# Minibinder substitutions against a Flavobacterium T9SS type B sorting domain-containing protein

Target sequence: YGVIATNSITNCVSSDVTTMVTANVTSVTPAASMTVIQSAYFSGNATLTVNVTGGSGTLMYSLDEGTLQSSNVFTNVSSGSHTITVVDTQGCTYLTYTLLVIDYPHYFTPNGDGINDTWYIAGLQNTDVIHIFDRYGKLIKQLKGEESWDGTYNQENLPSTDYWFTVDYLENGAKKQFKAHFAMKR

Starting binder: NKLIRRIQIFLEIFQRFKRRYGVTFREAFEVYREFIRRYRPEEFDEEEFREEYRAELREFVRRRRRRRRR

Computed backbone of the complex, before any changes:
Amino acid sequence: YGVIATNSITNCVSSDVTTMVTANVTSVTPAASMTVIQSAYFSGNATLTVNVTGGSGTLMYSLDEGTLQSSNVFTNVSSGSHTITVVDTQGCTYLTYTLLVIDYPHYFTPNGDGINDTWYIAGLQNTDVIHIFDRYGKLIKQLKGEESWDGTYNQENLPSTDYWFTVDYLENGAKKQFKAHFAMKR
Amino acid sequence: NKLIRRIQIFLEIFQRFKRRYGVTFREAFEVYREFIRRYRPEEFDEEEFREEYRAELREFVRRRRRRRRR
Repeated sequence: YGVIATNSITNCVSSDVTTMVTANVTSVTPAASMTVIQSAYFSGNATLTVNVTGGSGTLMYSLDEGTLQSSNVFTNVSSGSHTITVVDTQGCTYLTYTLLVIDYPHYFTPNGDGINDTWYIAGLQNTDVIHIFDRYGKLIKQLKGEESWDGTYNQENLPSTDYWFTVDYLENGAKKQFKAHFAMKR
Repeated sequence: NKLIRRIQIFLEIFQRFKRRYGVTFREAFEVYREFIRRYRPEEFDEEEFREEYRAELREFVRRRRRRRRR
């Protein structure tokens, strides 16, 4: 789910009135907002669907300040931070929203250099739960939301090898589980 | 069609002014909004539209520089 973004150009009447009555009058353009639904994340090729309420005119959509399109759907969106901009052709609507397209790290390096020293999934909600297992199926760690793992168990360093996880999360209100593995490299 | 083409030209020019002068999308879009309210040709000409909008953005950049030099 995306966060609702509410912003409009404050005095957009889209009119050619040469005589202005007053700038303090409430704008005739209702406040506009957008909701962004991300799906198929963890795949590396997410789909973003943009739903706009309010605003006026013919809406156009841009991802990362790229080409304006009339479709409200962006496909094959890479993981990481993205910004969606919505405008209309007459200049009355201007909305932006920055979101994180969710994915998991395929490795981490807990060697104390400040880079990739912990493993976590950015963008999870606090209700999302990760379980991390070793290759024998032993539960090593449970994480909630964006909590991280430092590669230890009972305060001892675990070996540099592959680890497996499950994440239980909500996608558009539906319970889902994703399973994968990652490498720890000391 | 013509309205869509106009906003595509806006984006093209905005990207050049962003690189050259650091103009933000919001700044360029507000200039675009004011410009299209006055723009009423009998027939749409892309090159005329492009040149006139570019001139408006260039003037905006000149005014912004003066305010920042205070």

All structures and binding outcomes below come from computation, and none has been measured.

## Round 1: D45S

D45S is predicted to be strongly advantageous and becomes the current lead. Neither aspartate nor serine at this binder loop position holds a lasting contact with the target. The binder does settle differently, bringing its I4 against target T58 and its Y32 against target T89. The effect is presumably indirect, and the contacts leave its cause unclear.

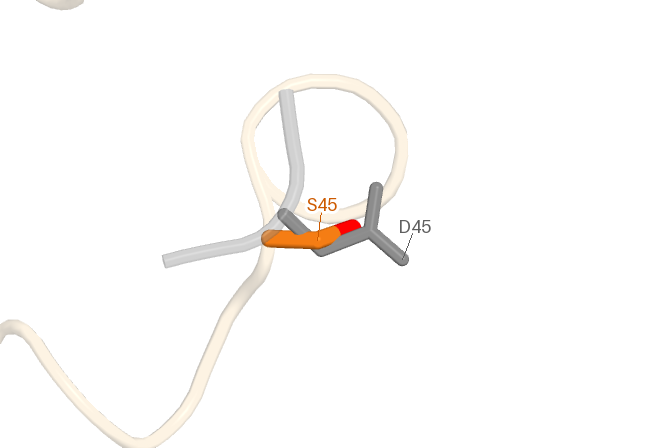
D45S, with the old binder overlaid on the new pose; close-ups show old side chains in gray, new ones in orange and target residues in blue, though none is near enough here. These views use one predicted model apiece and draw its polar contacts as dashes; the discussion ignores those that don't recur across predictions.

## Round 2: L11D, F25L, R40K

With these three substitutions the modelled interaction gets stronger, and all are kept in the current lead. On helix 1, D11 retains leucine's contacts with target T67 and L68 and adds a hydrogen bond to the L68 backbone. On helix 2, the smaller L25 gives up target V87 and Y94, stays against E65 and T85, and bonds to E65 through its own backbone. Loop position 40 remains outside the interface.

As the binder repositions, its Q15 gains a hydrogen bond to the target G66 backbone, its R26 backbone bonds to target Y94, and its K18 trades a salt bridge with target E65 for a bond to that residue's backbone. The added hydrogen bonds may explain the gain, but no single substitution can be credited.

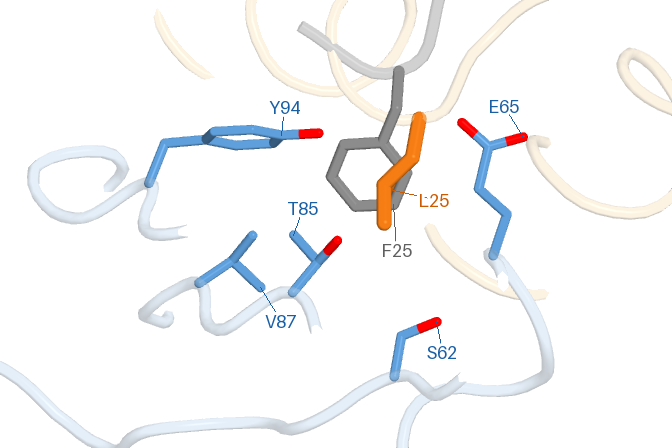
F25L with target S62, E65, T85, V87 and Y94.

## Round 3: I36L

I36L is predicted to be tolerated, with no real gain, so the current lead stands. Leucine, similar in size and hydrophobicity, rests against target Q90 from helix 2 just as isoleucine does.

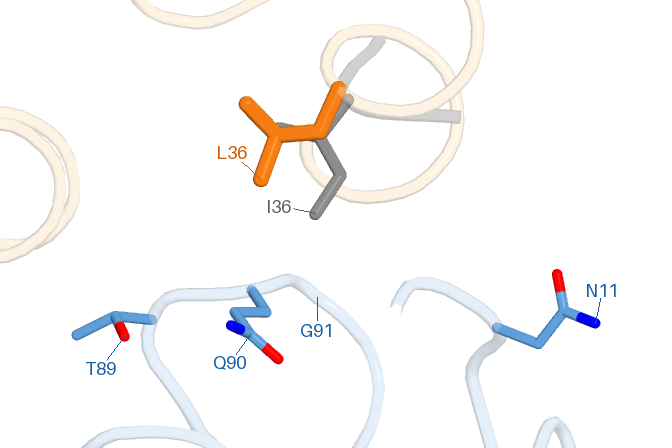
I36L near target N11, T89, Q90 and G91.

## Round 4: L3M, F29L, I36S

This combination weakens the modelled interaction and is dropped. M3 meets target T89 and Q90 more fully than leucine, but S36 leaves Q90. On helix 2, L29 keeps target V87 and Y94 while losing G91. Glycine leaves room for a broad ring to lie close, so losing the phenylalanine is a plausible cause, though it is not isolated.

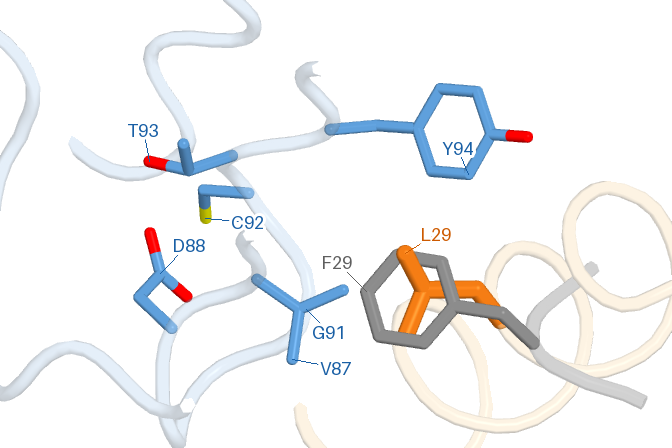
F29L with target V87, G91, Y94 and their neighbours.

## Round 5: L3G, F10P, Q15N

These helix 1 substitutions are predicted to be severely damaging and are discarded. G3 loses a faint contact with target T89 and Q90, and P10 leaves L68. N15 touches target T67 instead of bonding to the E65 and G66 backbone. The binder moves, and its I7 loses target M60, L68 and T89. Glycine and proline both tend to destabilize helices, which may compound the lost bonds.

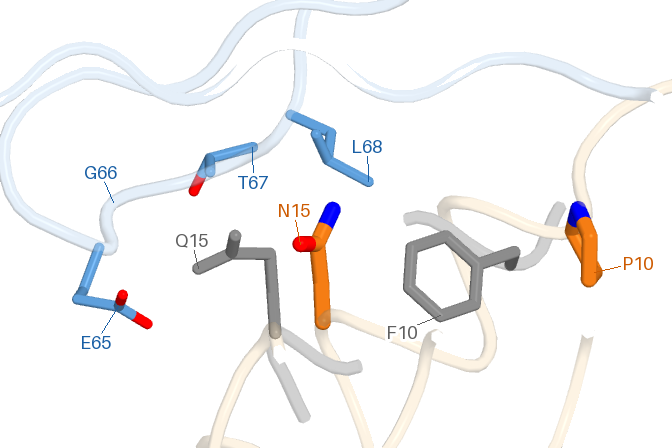
Q15N and F10P beside target E65, G66, T67 and L68.

## Round 6: Q15Y

The modelled interaction gets weaker with Q15Y, so glutamine stays. Its amide bonds to the backbone of target E65 and G66, whereas tyrosine finds no stable contact. Binder K18 also switches from the E65 backbone to a salt bridge. The bulky ring seems a poor replacement for a flexible amide against this loop.

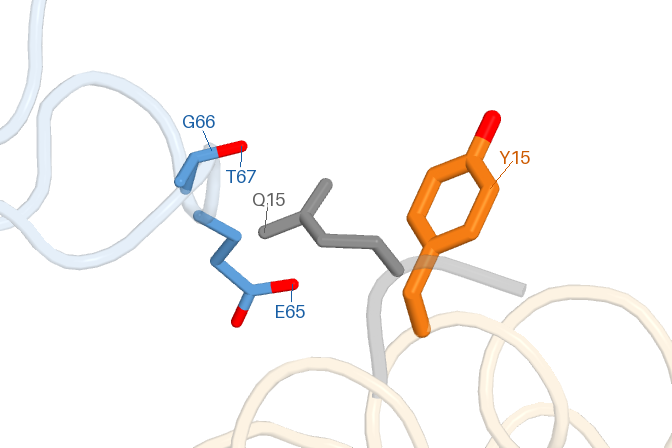
Q15Y beside target E65, G66 and T67.

## Round 7: Q15N, F29S, R37H

The predicted damage from this set is large, and it is rejected. No reliable bound arrangement emerges, so the new contacts cannot be read. In the current lead, Q15 bonds to the target's E65–G66 backbone, F29 covers target V87, G91 and Y94, and R37 is uninvolved. Shortening the first two may loosen both helices' hold at once.

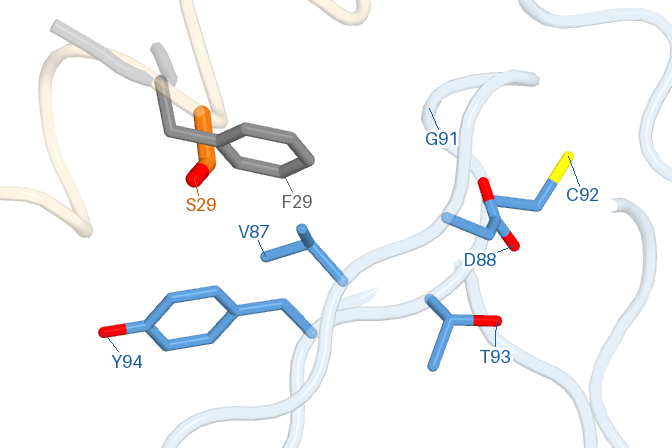
F29S with target V87, G91, Y94 and their neighbours.

## Round 8: L3F, F14M, Y32R

Here the modelled interaction gets much weaker, and the current lead is retained. F3 sits against target T89, but M14 loses phenylalanine's contact with E65 and only grazes L68. R32 keeps the hydrogen bond to the target T89 backbone without tyrosine's close fit. Binder F10 also leaves target L68, and binder L25 loses its bond to E65. Removing two aromatic rings may be the cost, but their shares cannot be separated.

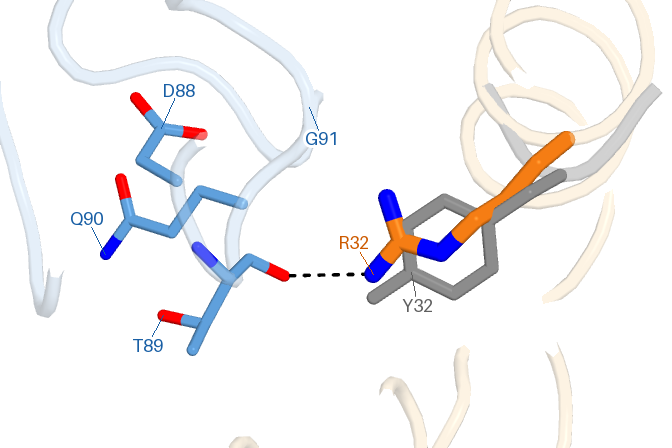
Y32R beside target D88, T89, Q90 and G91.

## Round 9: I36G

I36G is predicted to be neutral and is not adopted. Glycine gives up target Q90 and merely brushes T10. That contact with Q90 therefore seems dispensable, making I36S a less likely culprit in round 4.

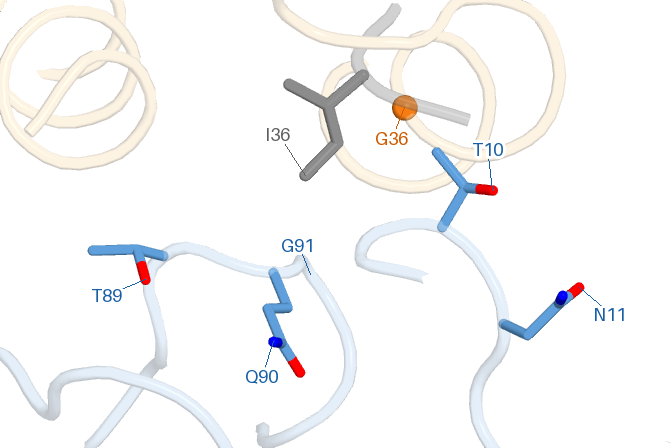
I36G near target T10, N11, T89, Q90 and G91.

## Round 10: I7L, I36L, Y53L

The modelled interaction holds steady with this trio, leaving the current lead in place. On helix 1, L7 keeps target M60, L68 and T89 and adds V87 and D88, while binder Y32 loses its close fit against T89. L36 still meets target Q90, and position 53 on helix 3 stays clear of the target. The largely nonpolar patch around position 7 appears to accept either branched side chain.

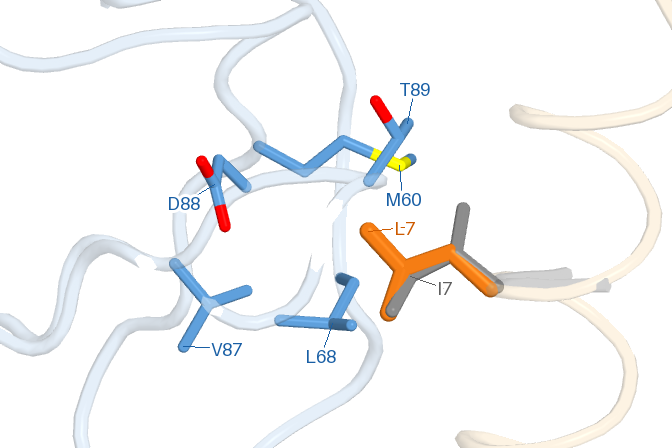
I7L among target M60, L68, V87, D88 and T89.

## Round 11: R37N

R37N is predicted to be tolerated but offers no reason to change the current lead. Arginine has no lasting partner here, and asparagine only skims target N11, as suits a peripheral position on helix 2.

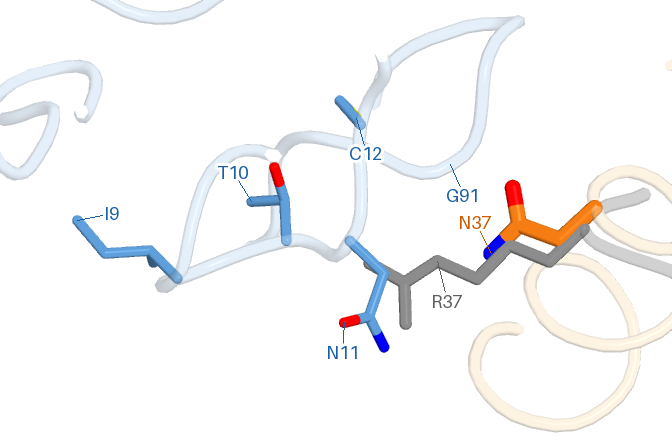
R37N near target I9, T10, N11, C12 and G91.

## Round 12: F14A, K18P, I36M

Together these are predicted to be damaging, and none is kept. A14 loses contact with target E65, P18 loses the bond to its backbone, and binder L25 also stops bonding to it. M36 lightly touches target T89 and Q90. Since position 36 has been forgiving, the looser hold on E65 or proline's strain on helix 1 is the likelier explanation.

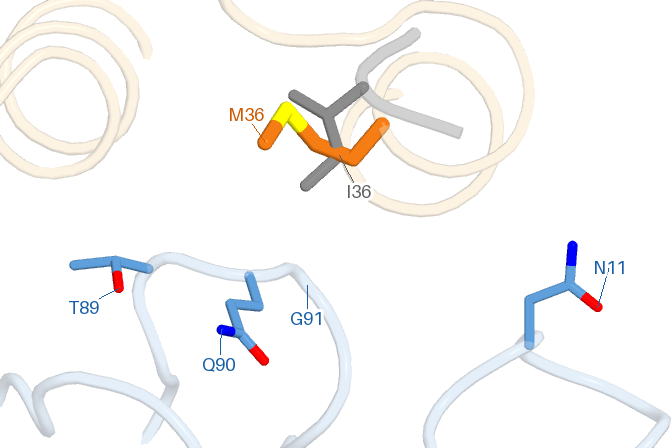
I36M near target N11, T89, Q90 and G91.

## Round 13: R26Q

R26Q leaves the modelled interaction essentially unchanged and is not taken up. Both residues lie against target Y94 and bond to it through the helix 2 backbone, so the positive charge seems unnecessary.

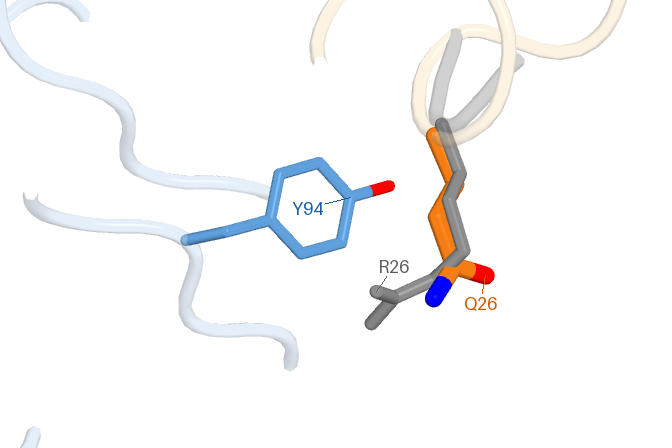
R26Q against target Y94.

## Round 14: R38N

The prediction for R38N is neutral, and the current lead stays. Neither side chain engages the target from this helix 2 position. A new contact between binder R33 and target T10 brings no evident benefit.

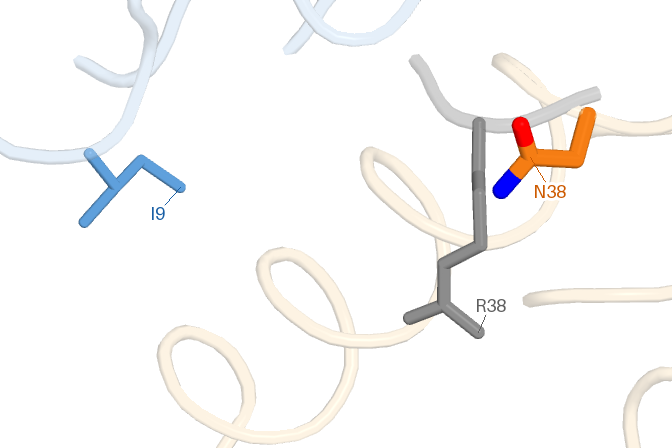
R38N near target I9.

## Round 15: I7M, D11E, K18N

These three make the modelled interaction far weaker and are set aside. M7 keeps target T89 but loses M60 and L68. The longer E11 still touches target T67 and L68 without bonding to the L68 backbone, and N18 scarcely reaches E65. Binder Q15 also loses its bond to target G66. Even similar side chains may disturb helix 1's fit, though the blame cannot be divided.

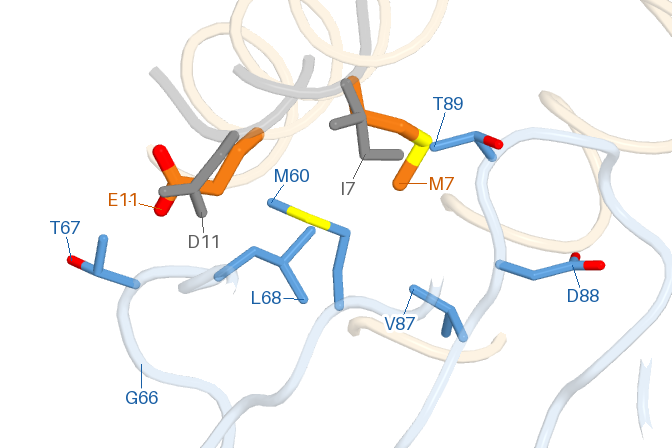
I7M and D11E with target M60, T67, L68, T89 and nearby residues.

## Round 16: L25I

L25I is predicted to be tolerated, without displacing the current lead. Isoleucine preserves the contacts with target E65 and T85 and the backbone bond to E65. Binder R26 loses its bond to target Y94, apparently at little cost.

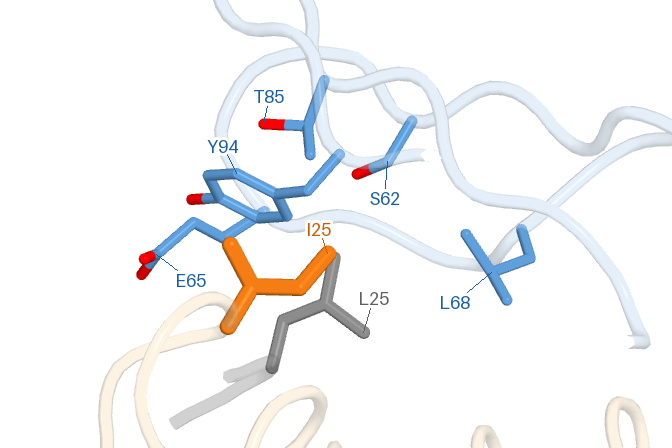
L25I among target S62, E65, L68, T85 and Y94.

## Round 17: D11K

On its own, D11K is predicted to be highly damaging, so aspartate stays. Lysine still touches target L68 and bonds to its backbone, but loses T67, and binder I7 comes away from L68. That hydrogen bond alone is evidently insufficient. The longer chain or reversed charge may spoil the local fit.

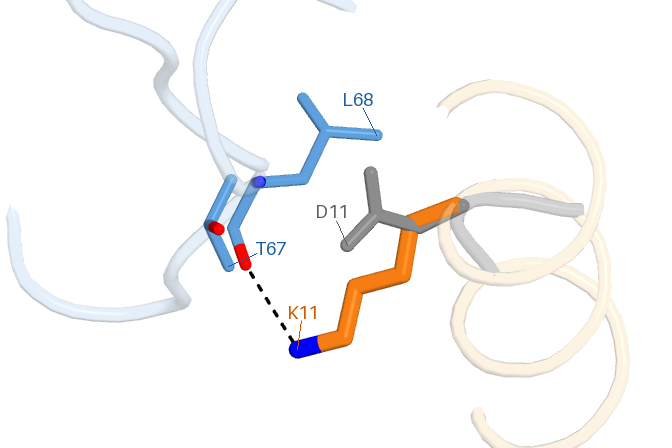
D11K beside target T67 and L68, with the old binder overlaid on the new pose.

## Round 18: F10Q

With F10Q the modelled interaction is about the same, and the current lead remains. Glutamine only grazes target L68, where phenylalanine sits snugly, and binder K18 gains a salt bridge with target E65. The ring seems optional, so proline's backbone effect is a better suspect in round 5 than the lost contact.

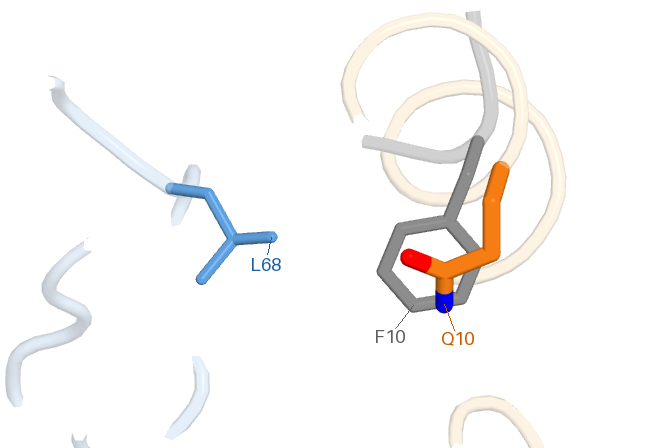
F10Q beside target L68.

## The best design

The round 2 design, carrying L11D, F25L, R40K and D45S, is best overall. It is predicted to bind far better than the starting binder, with a confidently modelled interface.

Final sequence: NKLIRRIQIFDEIFQRFKRRYGVTLREAFEVYREFIRRYKPEEFSEEEFREEYRAELREFVRRRRRRRRR

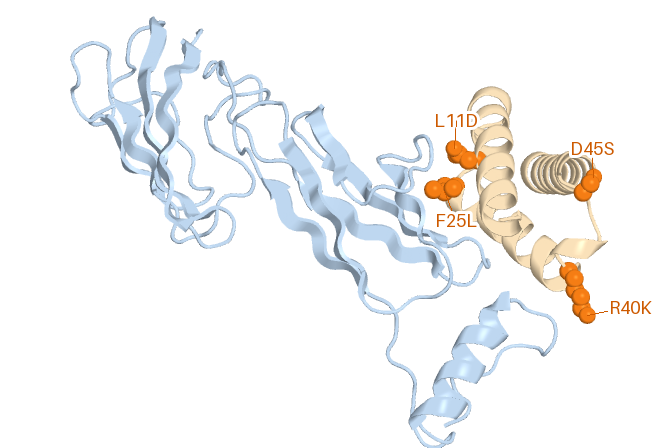
The final complex, with the target in pale blue, the binder in pale orange and side chains that differ from the start as orange spheres.

## What this target wants

Along the target's E65–L68 loop, the predictions favor short aspartate at binder position 11 and glutamine at 15, both bonding to the target backbone. These have the clearest support from single substitutions. Combined changes also point to F14 and K18 against target E65, and to isoleucine or leucine at 7 against target M60, L68 and T89.

On helix 2, they favor leucine or isoleucine at 25 and, less certainly, aromatic rings at 29, over target V87, G91 and Y94, and at 32, against target T89. Serine is preferred to aspartate at binder position 45, away from the interface. Positions 10, 26, 36, 37 and 38 each accept some change.

The predictions argue against lysine at 11 and tyrosine at 15. With less certainty, they also discourage prolines in helix 1, shortening Q15 and removing the rings at 14, 29 or 32.